# Side-chain preferences of a nanobody against an MmcQ/YjbR family protein

The nanobody covers a surface of strands, loops and helices on its target, an MmcQ/YjbR family DNA-binding protein from Pseudomonadota. This surface mixes hydrophobic and aromatic side chains with basic ones. All structures are computed rather than measured, as is every judgment of how a substitution affects binding.

Target sequence: MAATFDSWDDVVAFACALPDVEMLSFYGTPCPKLGGKTLASPGREPGSFAVMCKPDEKEILLETDPDTFWQTPHYEGWHALLVRFGSDDPDRVADVIRRAWWDRAKKGQRQAFGDRP

Starting nanobody, numbered sequentially: QLQLQESGPGLVKPSETLSLTCTVSGGSVSEYGYAWGWIRQPPGKGLEWIGHITDSGSTKYNPSLENRVTISVDTSKNQFSLKLSSVTAADTAVYYCARQETIGRSFERLEVDYRGQGTLVTVSS

The two are predicted to dock like this:
Amino acid sequence: MAATFDSWDDVVAFACALPDVEMLSFYGTPCPKLGGKTLASPGREPGSFAVMCKPDEKEILLETDPDTFWQTPHYEGWHALLVRFGSDDPDRVADVIRRAWWDRAKKGQRQAFGDRP
Amino acid sequence: QLQLQESGPGLVKPSETLSLTCTVSGGSVSEYGYAWGWIRQPPGKGLEWIGHITDSGSTKYNPSLENRVTISVDTSKNQFSLKLSSVTAADTAVYYCARQETIGRSFERLEVDYRGQGTLVTVSS
């Protein structure tokens, strides 16, 4: 079944299926982490979640699908962006989450995983 | 076992530059996905965000201080620093260095995951 991202529970289910991901507290809220480092959080913006994302990839996502990928001024220049639930391109959202995992992963984890998504 | 330790002079004269260093152990200042920064608490007042820097060198400063603030990183010593120029008695405070994971939270709202013990800096002639 293809993944969908209609709620935070969907994000958690997808992230926890990635290797070595654990739900650990992030400022009092359980979030998916790799090696103690947060991959995604529910954030503060209703109807969205926040995910780690490198600046160059973030720029492309913001330009090419602004209905899904967005930011407030506080996120400008940060290694994160907001993702609205209910995207009609869930494979792209899944790839963003996989890259967040890969970018937090150690060399051995990356080698076992394969190429960067 | 991340630890943050502030160091620097505890007394600074008016009009001079306050200079503090934060030494990071049990982690790296260049690690992806973190911001490193400074907050302070003047006597009898609440905590105030000063500014922060990310592992990529992006900086953000409190607008009330930004003309006087420089935050920098020395990766070879695993340290980051604060310089606050042209100090007055209003800059007397306990200064804390801190780390923040950059996702979904803001340093401006003092949402940090590690903070040093703090160091008192007094501005007095």

The binder's CDR1 meets target K37 and R104, and CDR2 lies against target W78 and H79. CDR3 reaches across target F26, Y27, T38 and A50 to M52. Each step modifies the running best, and only substitutions that improve on it are carried forward.

Step 1. E101V replaces a CDR3 glutamate that forms salt bridges with target K33 and R104, hydrogen-bonds to T38 and rests against F26 and K37. Computationally, the variant binds far less favorably than the starting design. No reliable pose emerges, but valine could supply none of the carboxylate's polar interactions, which probably explains the loss.

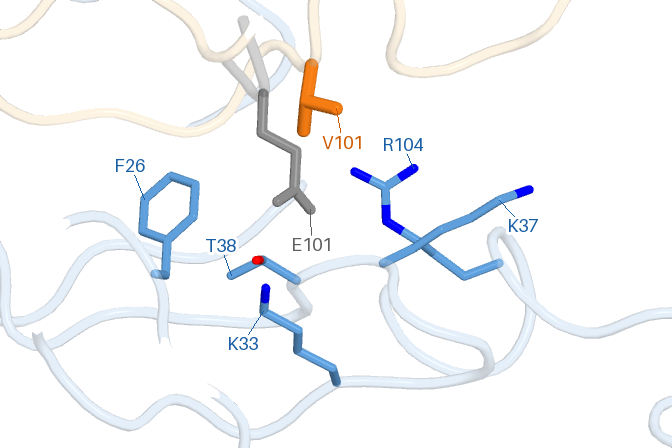
E101V beside target K33, T38 and R104, with the old side chain gray, the new one orange and target residues blue. Throughout, dashed lines are the polar contacts of just the one model drawn; the text follows the consensus of the predictions, so the two can differ.

Step 2. V112A shortens a CDR3 residue that only grazes target Y27. Modeling suggests that the binder gains affinity, and the substitution is kept. Alanine remains peripheral. Elsewhere, binder S56 and G104 gain hydrogen bonds to target H79 and H74, respectively, while binder E101 and E111 each lose a salt bridge. The benefit may be indirect, through a resettling of the loop.

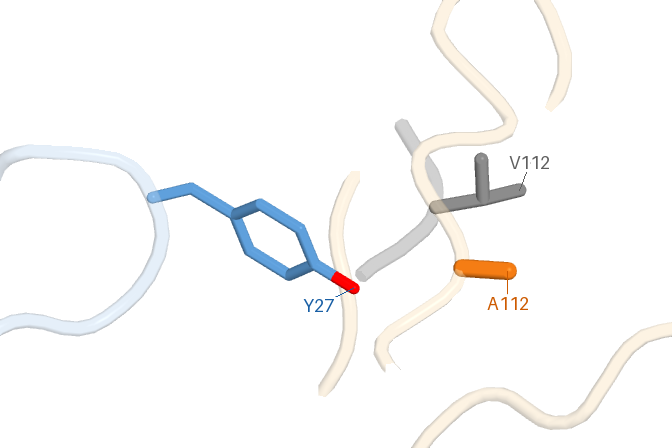
V112A beside target Y27.

Step 3. Y32F removes the hydroxyl from a CDR1 ring lying against target M52, K54, H79, D103 and R104. Relative to the running best, it is predicted to favor complex formation and is carried forward. Phenylalanine keeps these neighbors and adds target C53, suggesting that the site suits a ring without a polar tip.

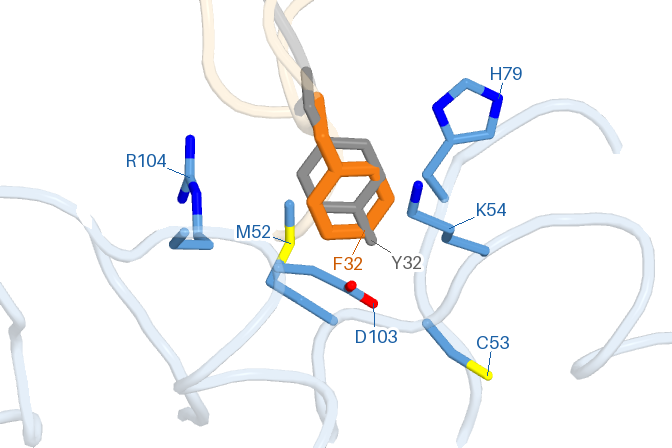
Y32F among target M52, C53, K54, H79, D103 and R104.

Step 4. T102Y enlarges a CDR3 threonine that touches target W78 and H79 and hydrogen-bonds to the H79 backbone. The binder's modeled hold loosens greatly. Tyrosine keeps the same contacts, while the bond to target H74 passes from binder G104 to R105. Its bulk may displace the loop, though the contacts do not explain so large a loss.

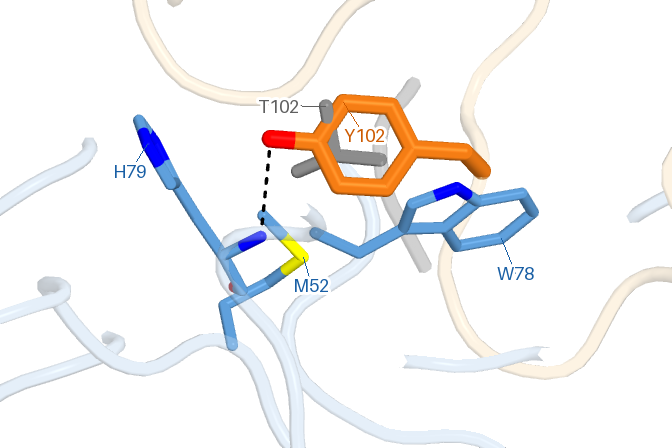
T102Y beside target M52, W78 and H79.

Step 5. T54Y alters a CDR2 threonine resting on target W78. By prediction, binding should weaken sharply. Tyrosine reaches target G77 as well as W78, but binder S56 and T102 lose their hydrogen bonds to target H79. The ring appears to fit at the expense of its neighbors.

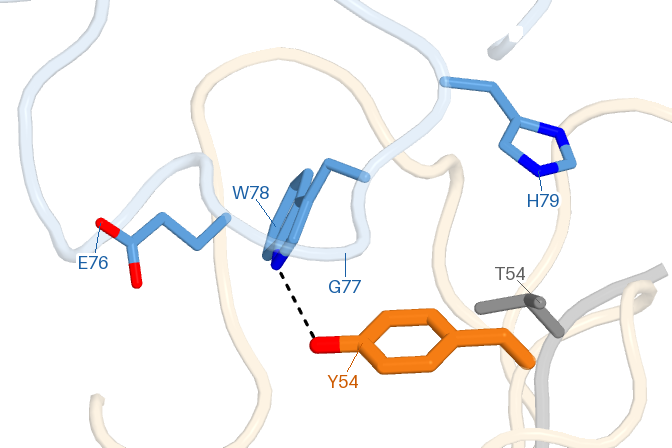
T54Y beside target E76, G77, W78 and H79.

Step 6. S106G removes a CDR3 side chain in marginal contact with target H74 and W78. The variant's affinity is estimated to be higher than that of the running best, so S106G joins V112A and Y32F. The contacts are unchanged and offer no explanation, although glycine may allow a more comfortable backbone conformation.

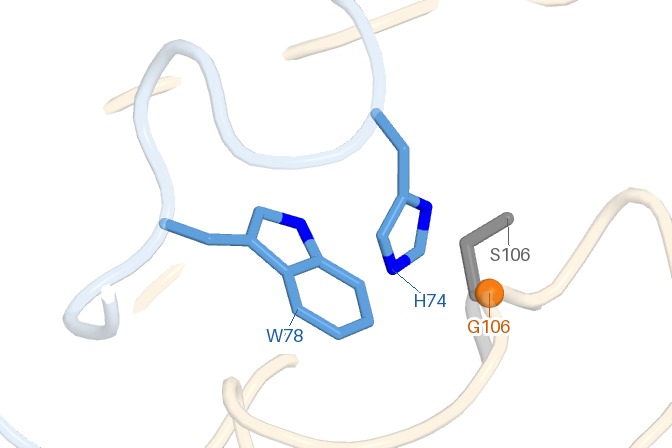
S106G beside target H74 and W78.

Step 7. I103V trims a CDR3 isoleucine nestled among target F26, T38, A40, A50, V51, M52 and A80. Computationally, this binder compares very unfavorably with the running best. Valine gains a backbone hydrogen bond to target S41 but no longer reaches A40, A50 or A80, probably leaving a hydrophobic pocket underfilled.

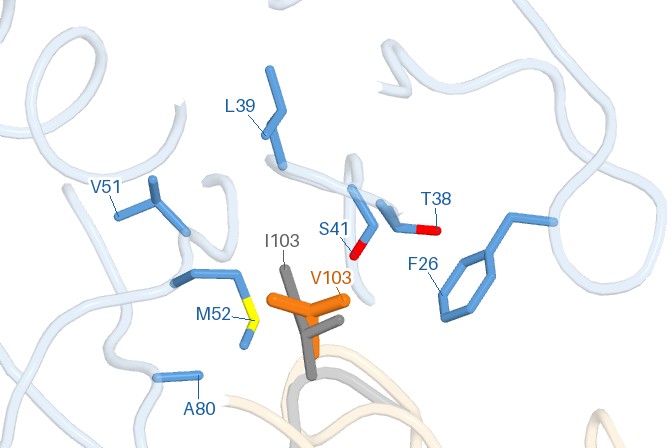
I103V among target F26, T38, S41, V51, M52 and A80.

Step 8. S58T adds a methyl group to a CDR2 serine lying against target G77. Modeling suggests that the binder retains about the same affinity, and serine stays. Threonine touches the same residue, so the methyl apparently finds nothing further to engage.

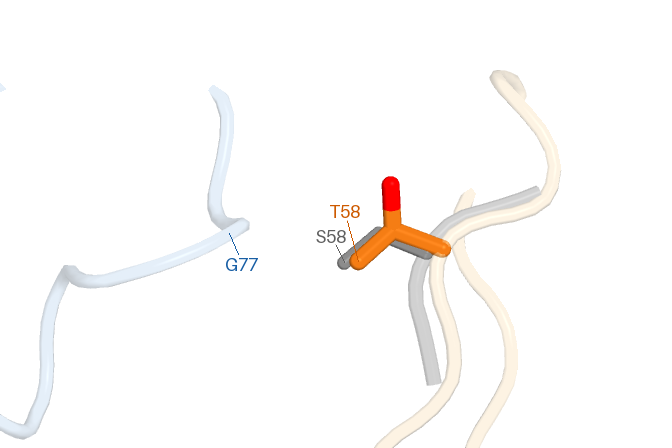
S58T beside target G77.

Step 9. G104Y places a ring on a CDR3 glycine whose backbone hydrogen-bonds to target H74. In the model, it seems to strongly disfavor complex formation. Tyrosine meets target F26 and Y27 and hydrogen-bonds to R44, but the H74 bond disappears, as do those from binder H52 and T102 to target W78 and H79. Accommodating a side chain here likely distorts the loop.

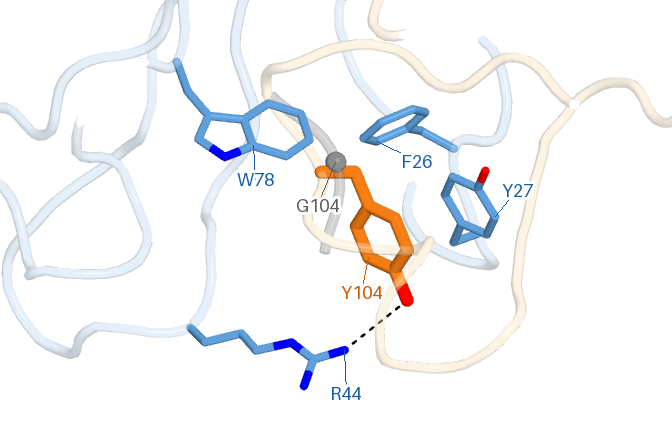
G104Y among target F26, Y27, R44 and W78.

Step 10. T102D puts a charge in place of the threonine that adjoins target W78 and H79. The binder's predicted hold becomes much looser. Aspartate preserves the bond to the target H79 backbone and also touches M52, but partly burying a carboxylate is probably costly. Together with T102Y, this suggests a need for a small, neutral residue.

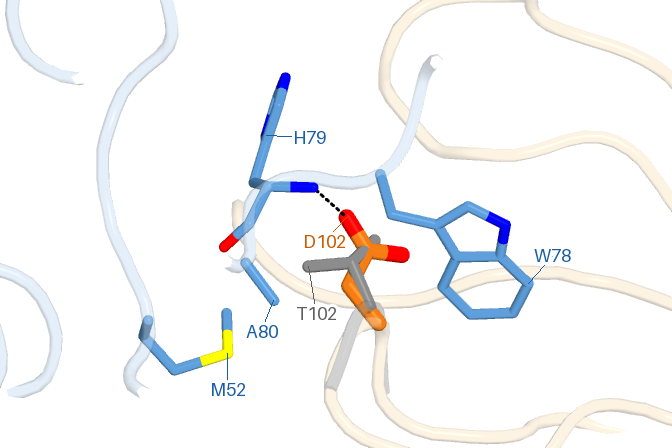
T102D beside target M52, W78, H79 and A80.

Step 11. E111V replaces a CDR3 glutamate that leans on target Y27. Binding is expected to persist essentially unchanged, and the substitution is not kept. Valine leans on the same ring, implying that this contact does not depend on charge.

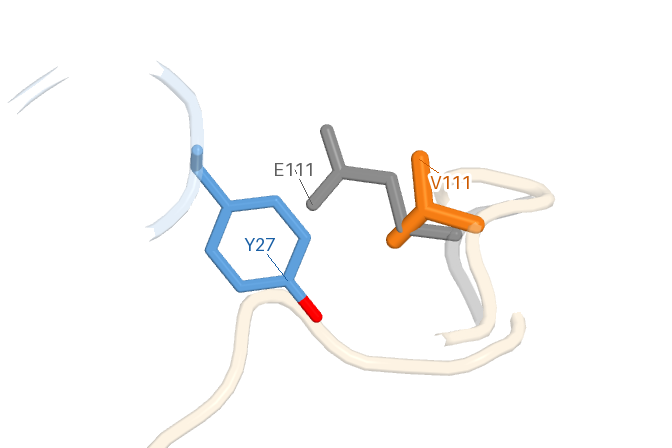
E111V beside target Y27.

Step 12. G106L adds a hydrophobic side chain where glycine only skims target H74 and W78. Affinity is estimated to be lower than that of the running best. Leucine makes fuller contact with both residues, so the backbone freedom of glycine may matter more than added packing.

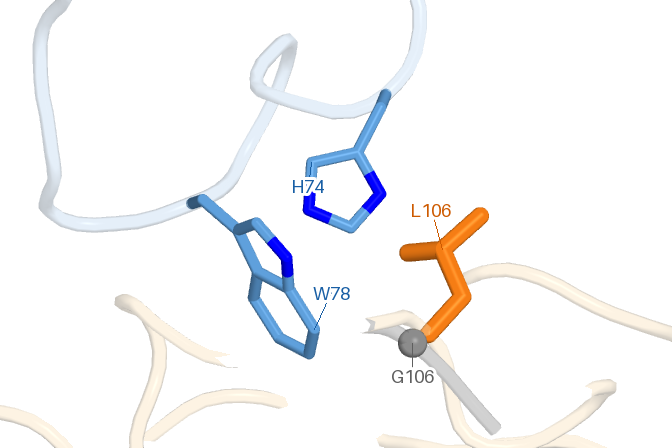
G106L beside target H74 and W78.

Step 13. G104K gives a long, basic side chain to the glycine bonded to target H74. Computationally, the variant binds much less favorably than the running best. Lysine keeps that bond and touches target F26 and Y27, but lies near the positive R44, and binder H52 and T102 again lose hydrogen bonds. Repulsion may compound the cost of replacing glycine.

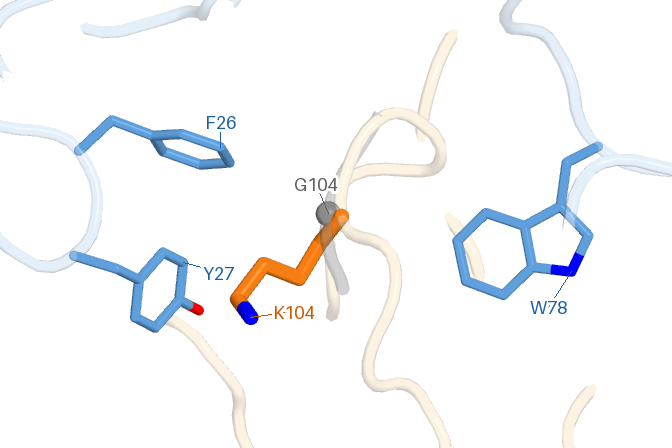
G104K among target F26, Y27 and W78.

Step 14. G106D introduces an acid at the glycine that brushes target H74 and W78. Modeling suggests that the binder loses affinity, even though aspartate touches target H74 and hydrogen-bonds to it. Serine, leucine and aspartate all trail glycine despite their different chemistry, which points toward a conformational preference.

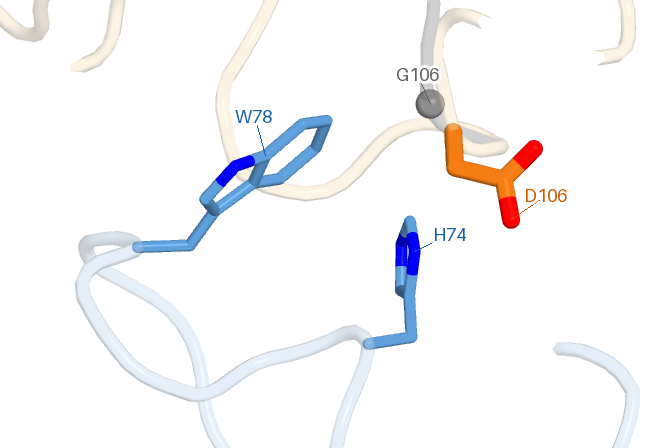
G106D beside target H74 and W78.

Step 15. R109Q neutralizes a CDR3 arginine close to the like-charged target R44. It is predicted to leave complex formation largely unaffected, and arginine remains. Glutamine has no persistent target contact, while binder R105 now touches target R44. Any repulsion relieved is presumably minor.

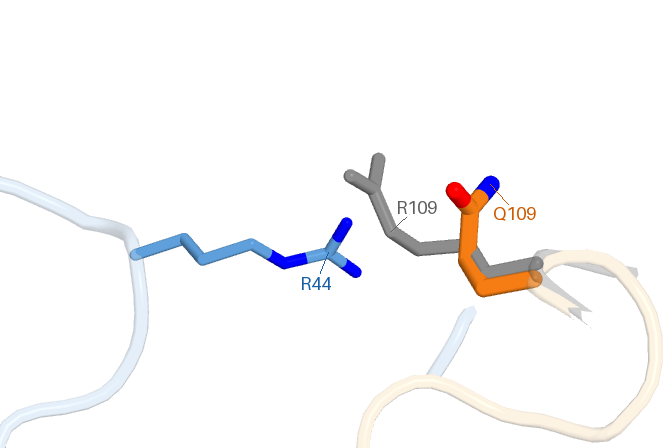
R109Q beside target R44.

Step 16. I103T puts a smaller, polar residue in place of the isoleucine that spans the pocket around target F26, M52 and A80. The computed hold on the target loosens markedly. Threonine gains a backbone hydrogen bond to target S41 but packs against only V51 and M52, and binder F32 and Y34 lose contacts with target R104. As with valine, incomplete filling is the likely cause.

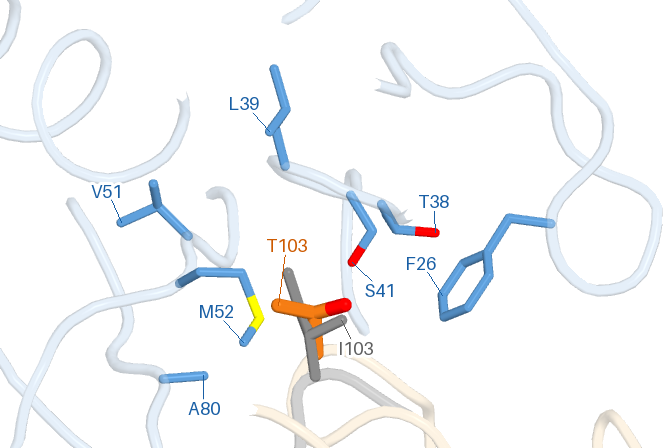
I103T among target F26, T38, S41, V51, M52 and A80.

Step 17. G104I installs a branched hydrophobic residue at the glycine whose backbone engages target H74. According to the model, binding should weaken severely. Isoleucine retains the bond and adds contacts with target F26 and Y27, so the contacts do not account for the result. Since aromatic, basic and aliphatic replacements all fare badly, the loop probably depends on the size or backbone geometry of glycine.

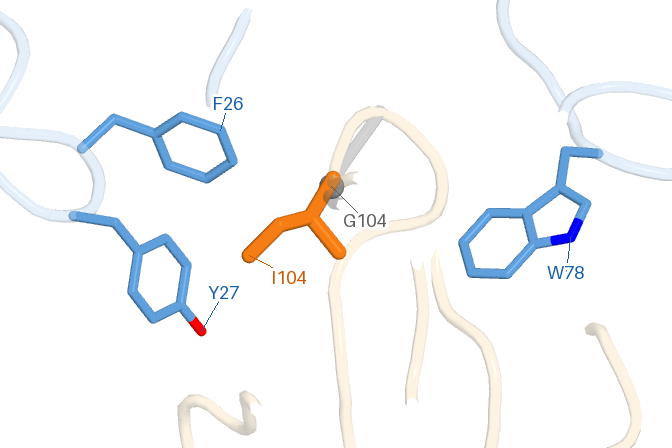
G104I among target F26, Y27 and W78.

The best design overall carries Y32F+S106G+V112A. It is predicted to bind far better than the start, and its interface is modeled with confidence.

Final sequence: QLQLQESGPGLVKPSETLSLTCTVSGGSVSEFGYAWGWIRQPPGKGLEWIGHITDSGSTKYNPSLENRVTISVDTSKNQFSLKLSSVTAADTAVYYCARQETIGRGFERLEADYRGQGTLVTVSS

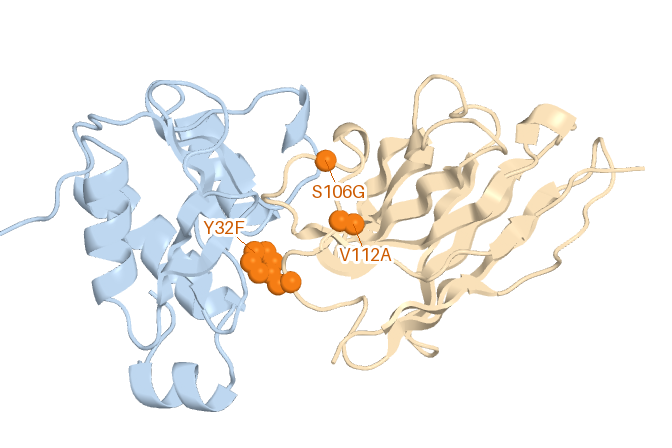
The final complex, with the target pale blue, the binder pale orange and the side chains changed by Y32F+S106G+V112A as orange spheres.

The predictions favor an interface carried by binder positions 101 to 104: a glutamate at 101 to engage target T38 and R104, a small neutral threonine at 102 against target W78 and H79, an isoleucine at 103 to fill the hydrophobic pocket, and a glycine at 104. Around this core they prefer phenylalanine at 32, threonine over tyrosine at 54, glycine at 106 and alanine at 112. Binder positions 58, 109 and 111 tolerate the substitutions tried. The changes to avoid are removing the acid at 101, shrinking 103, adding bulk at 54 or 102, placing an acid at 102, and giving 104 or 106 a side chain, even one that makes new contacts.